Recognition of a Mesorhizobium DUF982 protein by an antibody Fv

The starting design was an antibody Fv set against a largely helical face of a DUF982 domain-containing protein from Mesorhizobium.

Target sequence: MENPRFDNVITVRTDPAGGSITLADIAACTSFLLREWPGKRGDKHRAALQACSDASSGRKSADSARRAFVQAAREAGILINQ

Starting design: VH: QVQLQESGPGLVKPSETLSLTCTVSGFSIDDSALHWVRQAPGKGLEWLGVILGDIFVLYNTPFTSRLTISVDTSKNQFSLKLSSVTAADTAVYYCAREWNGEGLHWGQGTLVTVSS VL: EIVLTQSPDFQSVTPKEKVTITCRASQSVGNHLHWYQQKPDQSPKLLIKHASQSSSGIPSRFSGSGSGTDFTLTINSLEAEDAATYYCQQSKGVPTTFGQGTKLEIK

Structure prediction before any mutation:
């Protein structure tokens, strides 16, 4: 299982009161999508999970999965920094 | 009440496919990560894989060629198929729910014996 | 994958003793480490989540501590019913992994 790191980390909100987490690689994004995702799991969440799975198996680039995660985080309203 | 219950044949012949179903209640099957874990007699816990919804599945590396995990949302069930079994696949098989990273809630387990 | 190594593999203990079980991770898991108790012929039961948070209904004699790579489960004043196998589990990585288990027996 590959775990490419990002050139730039992603920061997402974990708590409406101000909690956040930084995500630096595919494994962190996959774990967040599986275990910590707030609210509804819409189409972009599904796409992000698939892209992270594909990147960990080498079928897609880390950057492609990173962009898919950012889109999902934006859709869910939790994106702070990309 | 969150409940998970494994069911399926207790005896499977070598080279055949082991097939199990986990029936869940007390939660929406779509909102949780759902795991299969097994335990050979007298041994430790071995994670097999996870499914979330109808799209995402990840298998433990040794099982990627033999293992299929699927979900039937309408029946509140998810299932495991393990092909080409040998005696080494004899184990108690558990289904488990992971919600919000809070650890696992386990079913009761079912023993599957692979024998001629 | 993240390897969890428990110590000891087996311990014979006397009731009312304090028992300490350790779990060491091959890389940091932060506080994403959980402890389970498994009695013979039963499924695992969650004792401690996130290194130190007691699960609902768990006796106060069970406590957890640690972060990063080194974690401890402590049983203060062991009772006979605590004879079981104990497992740690990390949920930081994908896949999740378990320690090899620590079996406690009563003398």
């Amino acid at each position: 299982m590959e775990n490419p790191r990002f050139d730039n980390v992603i920061t997402v909100r974990t708590d409406p009161a101000g909690g956040s987490i930084t995500l630096a690689d595919i494994a962190a994004c996959t774990s967040f999508l599986l275990r910590e995702w707030p609210g509804k799991r819409g189409d972009k969440h599904r796409a992000a999970l698939q892209a992270c799975s594909d990147a960990s198996s080498g079928r897609k680039s880390a950057d492609s999965a990173r962009r898919a995660f950012v889109q999902a985080a934006r859709e869910a309203g939790i994106l702070i920094n990309q | 009440q969150v409940q998970l219950q494994e069911s399926g044949p207790g005896l499977v012949k070598p080279s055949e496919t082991l097939s199990l179903t986990c029936t869940v209640s007390g939660f929406s099957i779509d909102d949780s990560a759902l795991h299969w874990v097994r335990q050979a007699p007298g041994k430790g816990l071995e994670w097999l894989g996870v499914i979330l919804g109808d799209i995402f599945v990840l298998y433990n590396t040794p099982f990627t060629s033999r293992l299929t995990i699927s979900v039937d949302t309408s029946k509140n069930q998810f299932s495991l198929k393990l092909s080409s079994v040998t005696a080494a696949d004899t184990a108690v098989y558990y289904c488990a729910r992971e919600w919000n990273g809070e650890g696992l809630h386990w079913g009761q387990g079912t023993l599957v014996t692979v024998s001629s | 994958e993240i390897v969890l190594t428990q110590s000891p593999d087996f311990q014979s203990v006397t009731p009312k003793e304090k028992v300490t079980i350790t779990c060491r991770a091959s890389q940091s898991v932060g506080n994403h480490l959980h402890w389970y108790q498994q009695k013979p012929d039963q499924s695992p039961k969650l004792l401690i989540k996130h290194a130190s948070q007691s699960s609902s209904g768990i006796p106060s004699r069970f406590s957890g501590s640690g972060s990063g790579t080194d974690f401890t489960l402590t049983i203060n004043s062991l009772e006979a019913e605590d004879a079981a196998t104990y497992y740690c589990q990390q949920s930081k990585g994908v896949p999740t992994t378990f320690g090899q288990g620590t079996k406690l027996e009563i003398k």

Every structure and effect described here was computed rather than measured, by predicting the complex and scoring its interface. Numbering is sequential along each chain and follows no antibody scheme. Antibody residues are marked heavy or light, and unmarked residues belong to the target.

In CDR-H2, heavy L52, I55 and F56 together covered L34, R41, R46, L49 and S53, while heavy D54 formed a salt bridge with R46. The backbone of heavy D31 hydrogen-bonded to R41. R35 paired with heavy E98 in CDR-H3 and made hydrogen bonds to the backbones of heavy G101, light S91 and light G93. In CDR-L3, light V94 rested against T30, S31 and L34. Each mutant was made from, and compared with, the best design up to that point, called the parent sequence.

Heavy V57Y scored about level with the parent sequence and was not kept. Valine and tyrosine alike only grazed S53 from this CDR-H2 position, so the ring added no real contact. The salt bridge from heavy D54 to R46 disappeared without an evident net cost.

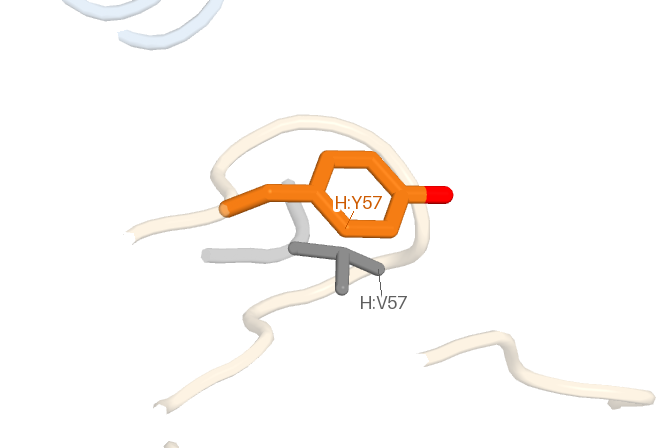
Heavy V57Y, with the old side chain gray and the new one orange; target residues, blue in other close-ups, are too distant to be drawn. Each close-up shows one of several predicted models, with close polar atoms joined by dashes; the discussion ignores those that don't recur across predictions.

The mutant heavy E98R/light P95G scored far below the parent sequence. It could not be placed reliably on the target. An arginine now replaced the glutamate that had paired with R35, probably turning attraction into repulsion. Losing light P95, which had brushed M1, may also have loosened CDR-L3, and the two effects could not be separated.

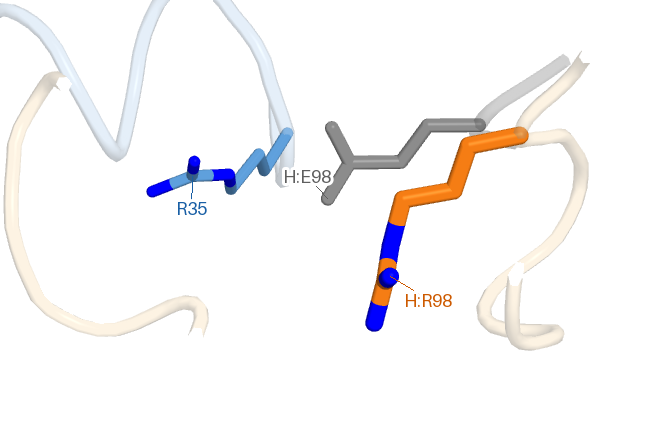
Heavy E98R beside target R35, with the mutant laid onto the parent's pose.

Heavy G101E was predicted to destabilize the complex. The glycine had shared a main-chain hydrogen bond with R35, and with glutamate the binding mode became uncertain. Such a close approach of two backbones may leave little room for a side chain.

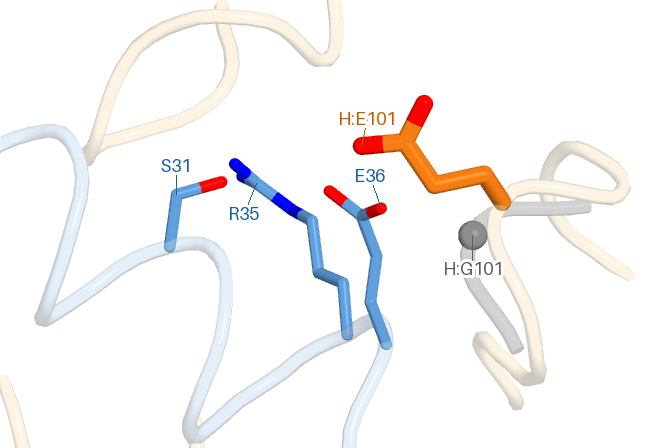
Heavy G101E with target S31, R35 and E36.

With light T96L, the design scored below the parent sequence. The CDR-L3 threonine had lain at the fringe of R35, and the mutant gave no dependable pose. A larger, nonpolar residue may have fitted poorly beside the polar groups around that arginine.

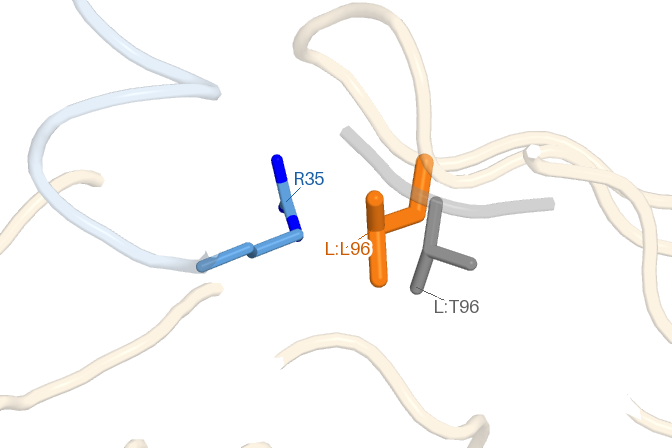
Light T96L beside target R35.

Heavy N100R scored above the parent sequence and was carried forward. Where asparagine had made only glancing contact with R35, arginine reached from CDR-H3 to hydrogen-bond with the backbone of W37. Its length and several hydrogen-bond donors probably suited the main-chain carbonyls just beyond the target helix.

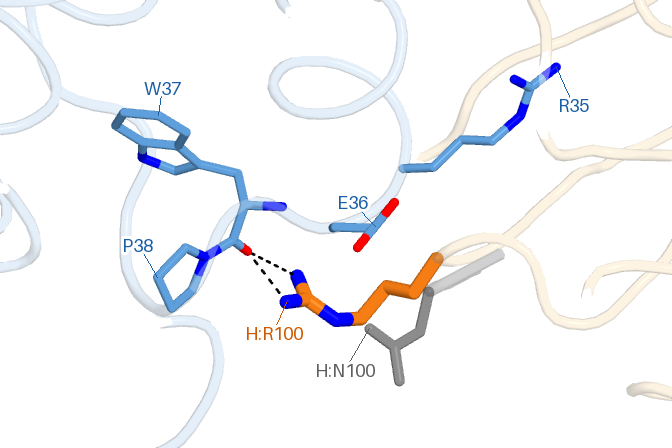
Heavy N100R with target R35, E36, W37 and P38.

The CDR-H1 mutation heavy A33E was predicted to stabilize the complex, and it joined the parent sequence. Alanine had packed against L34. Glutamate kept that contact, lay along R35 and gave the arginine a second salt bridge, the likely source of the gain. The surroundings shifted too: heavy L52 eased away from L34 and R41, heavy I55 met L49, heavy L58 met M1, and heavy R100 bonded to the backbone of G39.

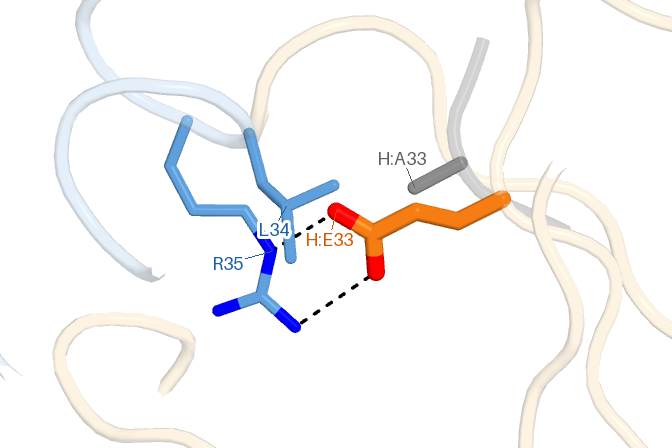
Heavy A33E with target L34 and R35.

Heavy I55R/light S91T fell far below the new parent sequence. The isoleucine had spread across R46, L49 and Q50, and the serine backbone had bonded to R35, but no clear arrangement emerged for the mutant. A positive charge beside R46, a branched side chain crowding CDR-L3, or both could have been responsible.

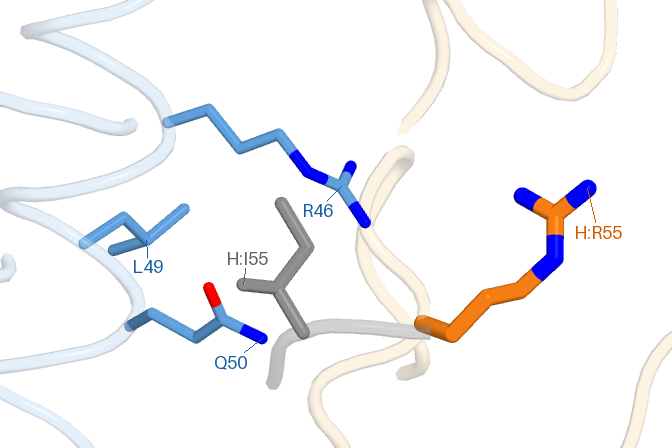
Heavy I55R with target R46, L49 and Q50, the mutant laid onto the parent's pose.

For heavy G101Y, the prediction was a strong destabilization of the complex. By now the glycine only skimmed L34 and R35, yet replacing it again left the pose unresolved. Since an acid and an aromatic ring had both fared poorly, a need for small size or for glycine's backbone freedom seemed likelier than a charge effect.

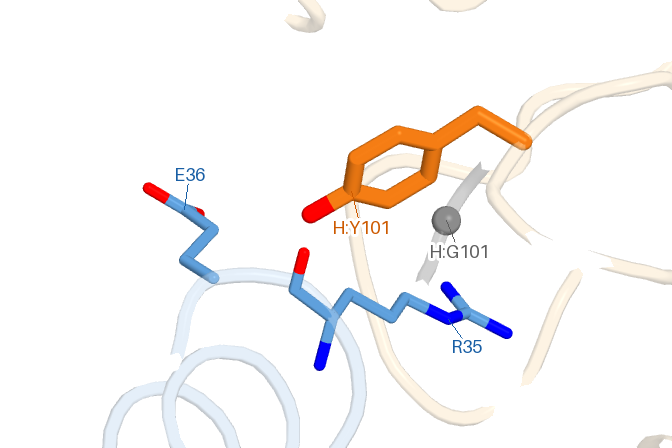
Heavy G101Y with target R35 and E36.

Heavy D54E/heavy R100G scored below the parent sequence. The longer acid gave up the salt bridge to R46 and merely brushed Q50. Glycine lost the arginine's hydrogen bond to G39 and its packing against R41, and heavy D31 also let go of R41. Removing a positive charge near R41 and gaining contacts at T30, S31 and S53 apparently did not compensate, though neither mutation could be blamed alone.

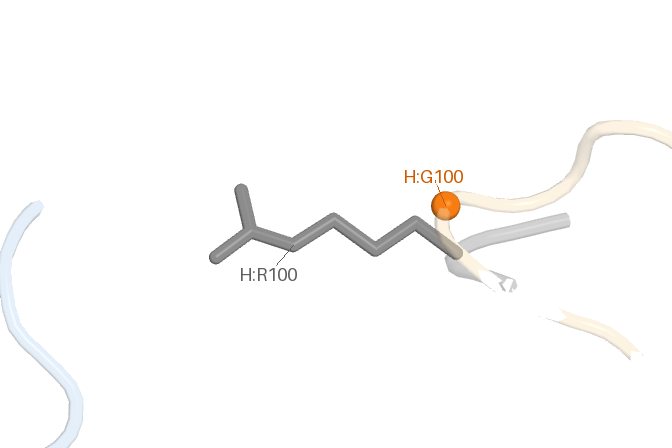
Heavy R100G, with the parent laid onto the mutant's pose and no target residue near enough to draw.

Heavy E33D was predicted to destabilize the complex greatly. The glutamate had lain against L34 and R35 while pairing with the latter, whereas aspartate yielded no trustworthy pose. The charge was unchanged, which suggests that an acid here needs glutamate's extra methylene for reach and packing.

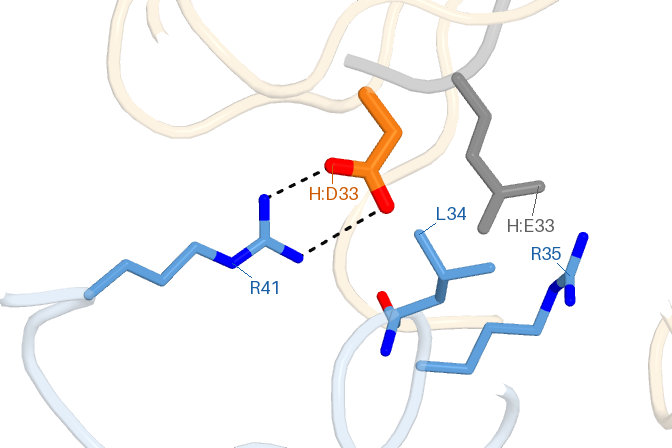
Heavy E33D with target L34, R35 and R41.

The combination heavy D54E/heavy G101W scored far below the parent sequence. It altered the partner of R46 and put the largest side chain beside L34 and R35, and its placement was uncertain. The earlier results at heavy G101 made tryptophan the likelier cause, although the longer acid may have contributed.

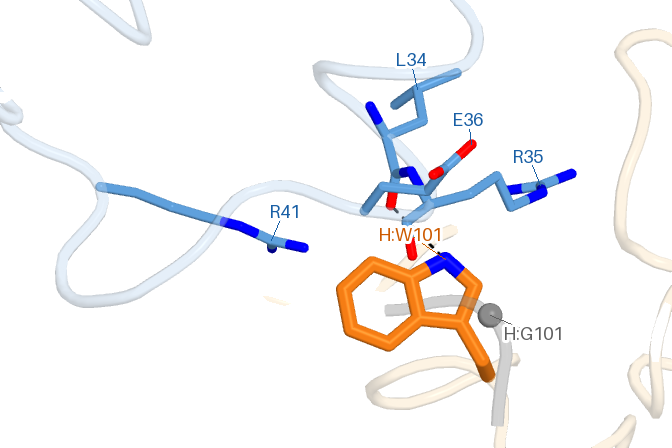
Heavy G101W with target L34, R35, E36 and R41.

Light S91D/light G93A scored above the parent sequence, and both mutations were kept. The aspartate preserved the backbone hydrogen bond to R35 and packed against that residue, while the alanine lost glycine's bond to R35 and only grazed S31. Light V94 gained contact with T30, light P95 with M1 and the heavy V57 backbone with S53, although heavy D31 released R41 and heavy E33 lost its packing against R35. Extra negative charge near R35 may have helped, even with no new salt bridge modelled, or alanine may have stiffened CDR-L3.

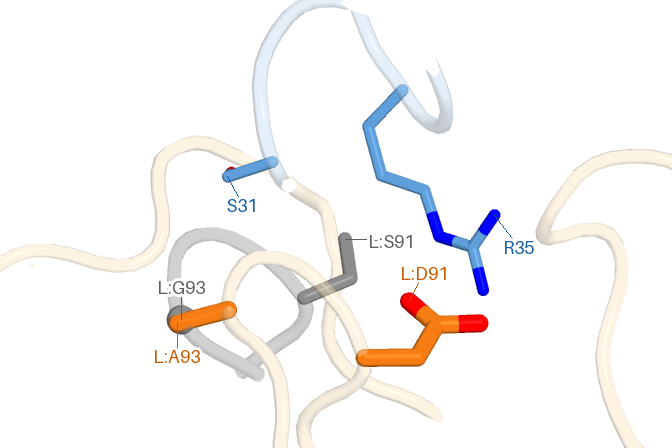
Light S91D/light G93A with target S31 and R35.

Heavy L52Y/heavy F56L was predicted to stabilize the complex and became the parent sequence. Heavy L52 had scarcely reached L34 and L49, but tyrosine packed against both and hydrogen-bonded to R41. Heavy F56 had covered T30, L49 and S53, of which leucine retained only S53. Heavy E33 also settled against L34 and R35, and the framework residue heavy W47 met M1. In effect, the aromatic ring moved within CDR-H2 to a site offering both nonpolar surface and a polar partner. The smaller leucine may have made room for it, but neither mutation was tested alone.

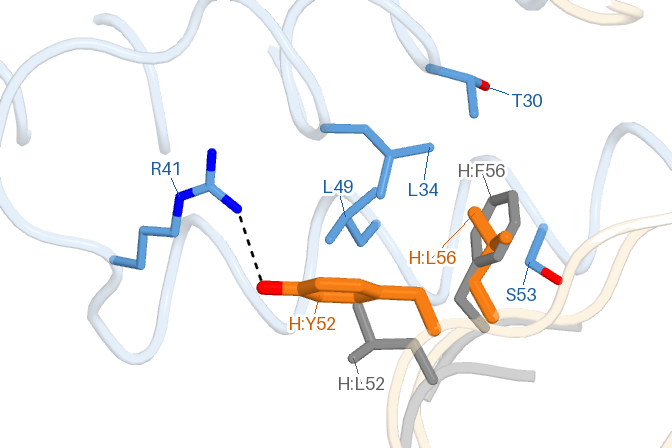
Heavy L52Y/heavy F56L with target T30, L34, R41, L49 and S53.

The mutant heavy D31E/light T96L came in below this parent sequence. Neither acid held a steady target contact from CDR-H1, and the leucine gained only a marginal touch on R35. Elsewhere, heavy W47 and heavy T61 lost M1, and light D91 lost a backbone hydrogen bond to S31. These losses seemingly outweighed new bonds to S53 and G39.

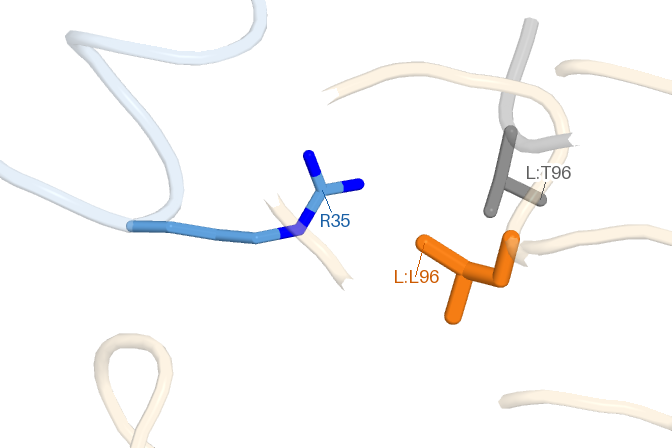
Light T96L in the double mutant, beside target R35.

Heavy E33W/light A93W was predicted to destabilize the complex severely. The glutamate had packed against L34 and paired with R35, and the alanine had rested on A27. With tryptophan at both positions, the antibody found no convincing fit. A lost salt bridge and two bulky rings in closely packed sites were plausible causes, though the share of each mutation was unknown.

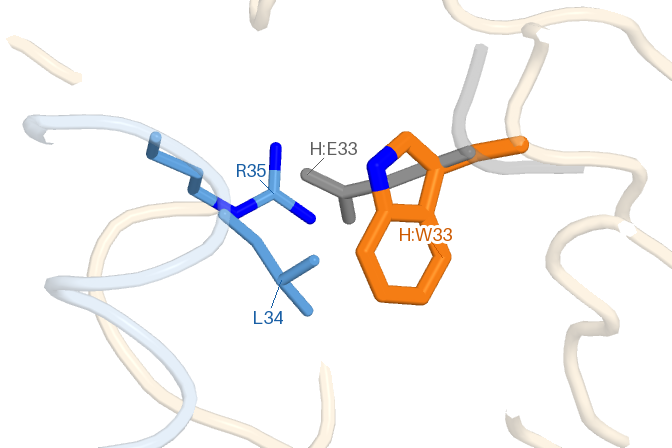
Heavy E33W with target L34 and R35.

Light T96L alone scored below the parent sequence, showing that it was unfavorable here even without heavy D31E. Leucine again just reached R35, where threonine had no steady contact, while heavy W47 lost M1, light D91 lost its bond to S31 and light A93 lost A27. The added bulk probably disturbed the seating of its neighbors.

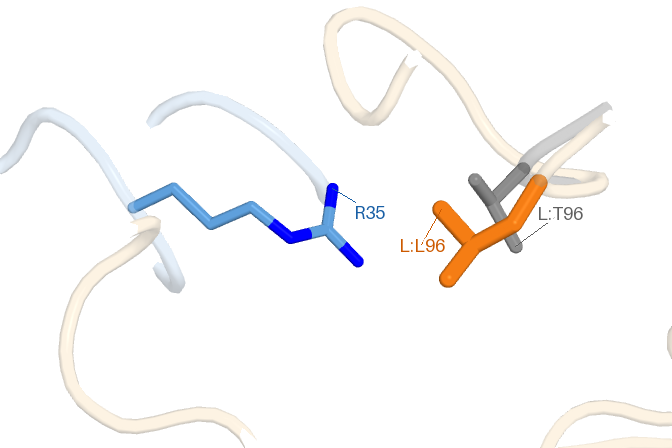
Light T96L as a single mutation, beside target R35.

With heavy D31E/heavy L58K, the design scored below the parent sequence. The glutamate barely reached R41, where aspartate had held no steady contact. Lysine traded leucine's packing against M1 for a hydrogen bond to S56. Heavy W47 and heavy T61 also lost M1, and light A93 lost A27, while bonds to S53 and G39 appeared. Opening the largely nonpolar cradle around M1 may have cost more than the polar contacts returned, but neither mutation was isolated.

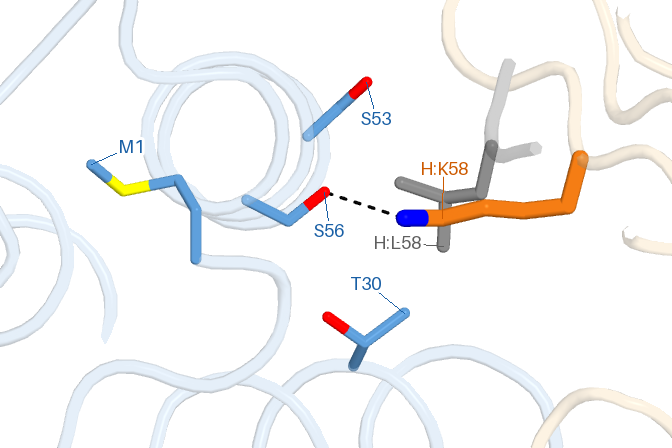
Heavy L58K with target M1, T30, S53 and S56.

The best design overall carried heavy A33E/L52Y/F56L/N100R and light S91D/G93A. It scored far above the starting design, and its interface was predicted with confidence.

Final design: VH: QVQLQESGPGLVKPSETLSLTCTVSGFSIDDSELHWVRQAPGKGLEWLGVIYGDILVLYNTPFTSRLTISVDTSKNQFSLKLSSVTAADTAVYYCAREWRGEGLHWGQGTLVTVSS VL: EIVLTQSPDFQSVTPKEKVTITCRASQSVGNHLHWYQQKPDQSPKLLIKHASQSSSGIPSRFSGSGSGTDFTLTINSLEAEDAATYYCQQDKAVPTTFGQGTKLEIK

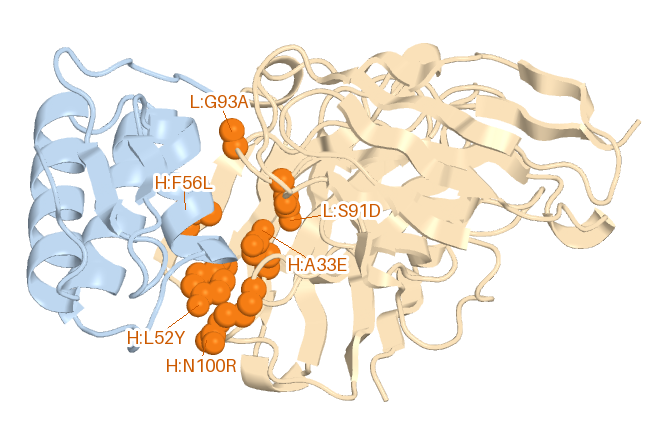
The final complex, with the target pale blue, the antibody pale orange and the side chains that differ from the start as orange spheres.

For this target, the predictions favored surrounding R35 with acids: glutamates at heavy 33 and 98 for salt bridges, and aspartate at light 91 alongside. Along CDR-H2 they favored tyrosine at heavy 52 against L34, R41 and L49, combined with leucine at heavy 56, and the retention of aspartate at heavy 54 for R46, isoleucine at heavy 55 over L49 and nonpolar leucine at heavy 58 against M1. Arginine was preferred at heavy 100, while compact residues at light 93 and 94 covered A27 and T30. The predictions argued against replacing glycine at heavy 101 with a sizable residue, shortening the acid at heavy 33 or putting leucine at light 96. Less certainly, since the evidence came from double mutants, they also disfavored positive charge at heavy 55, 58 or 98, a longer acid at heavy 54, and tryptophan at heavy 33 or light 93.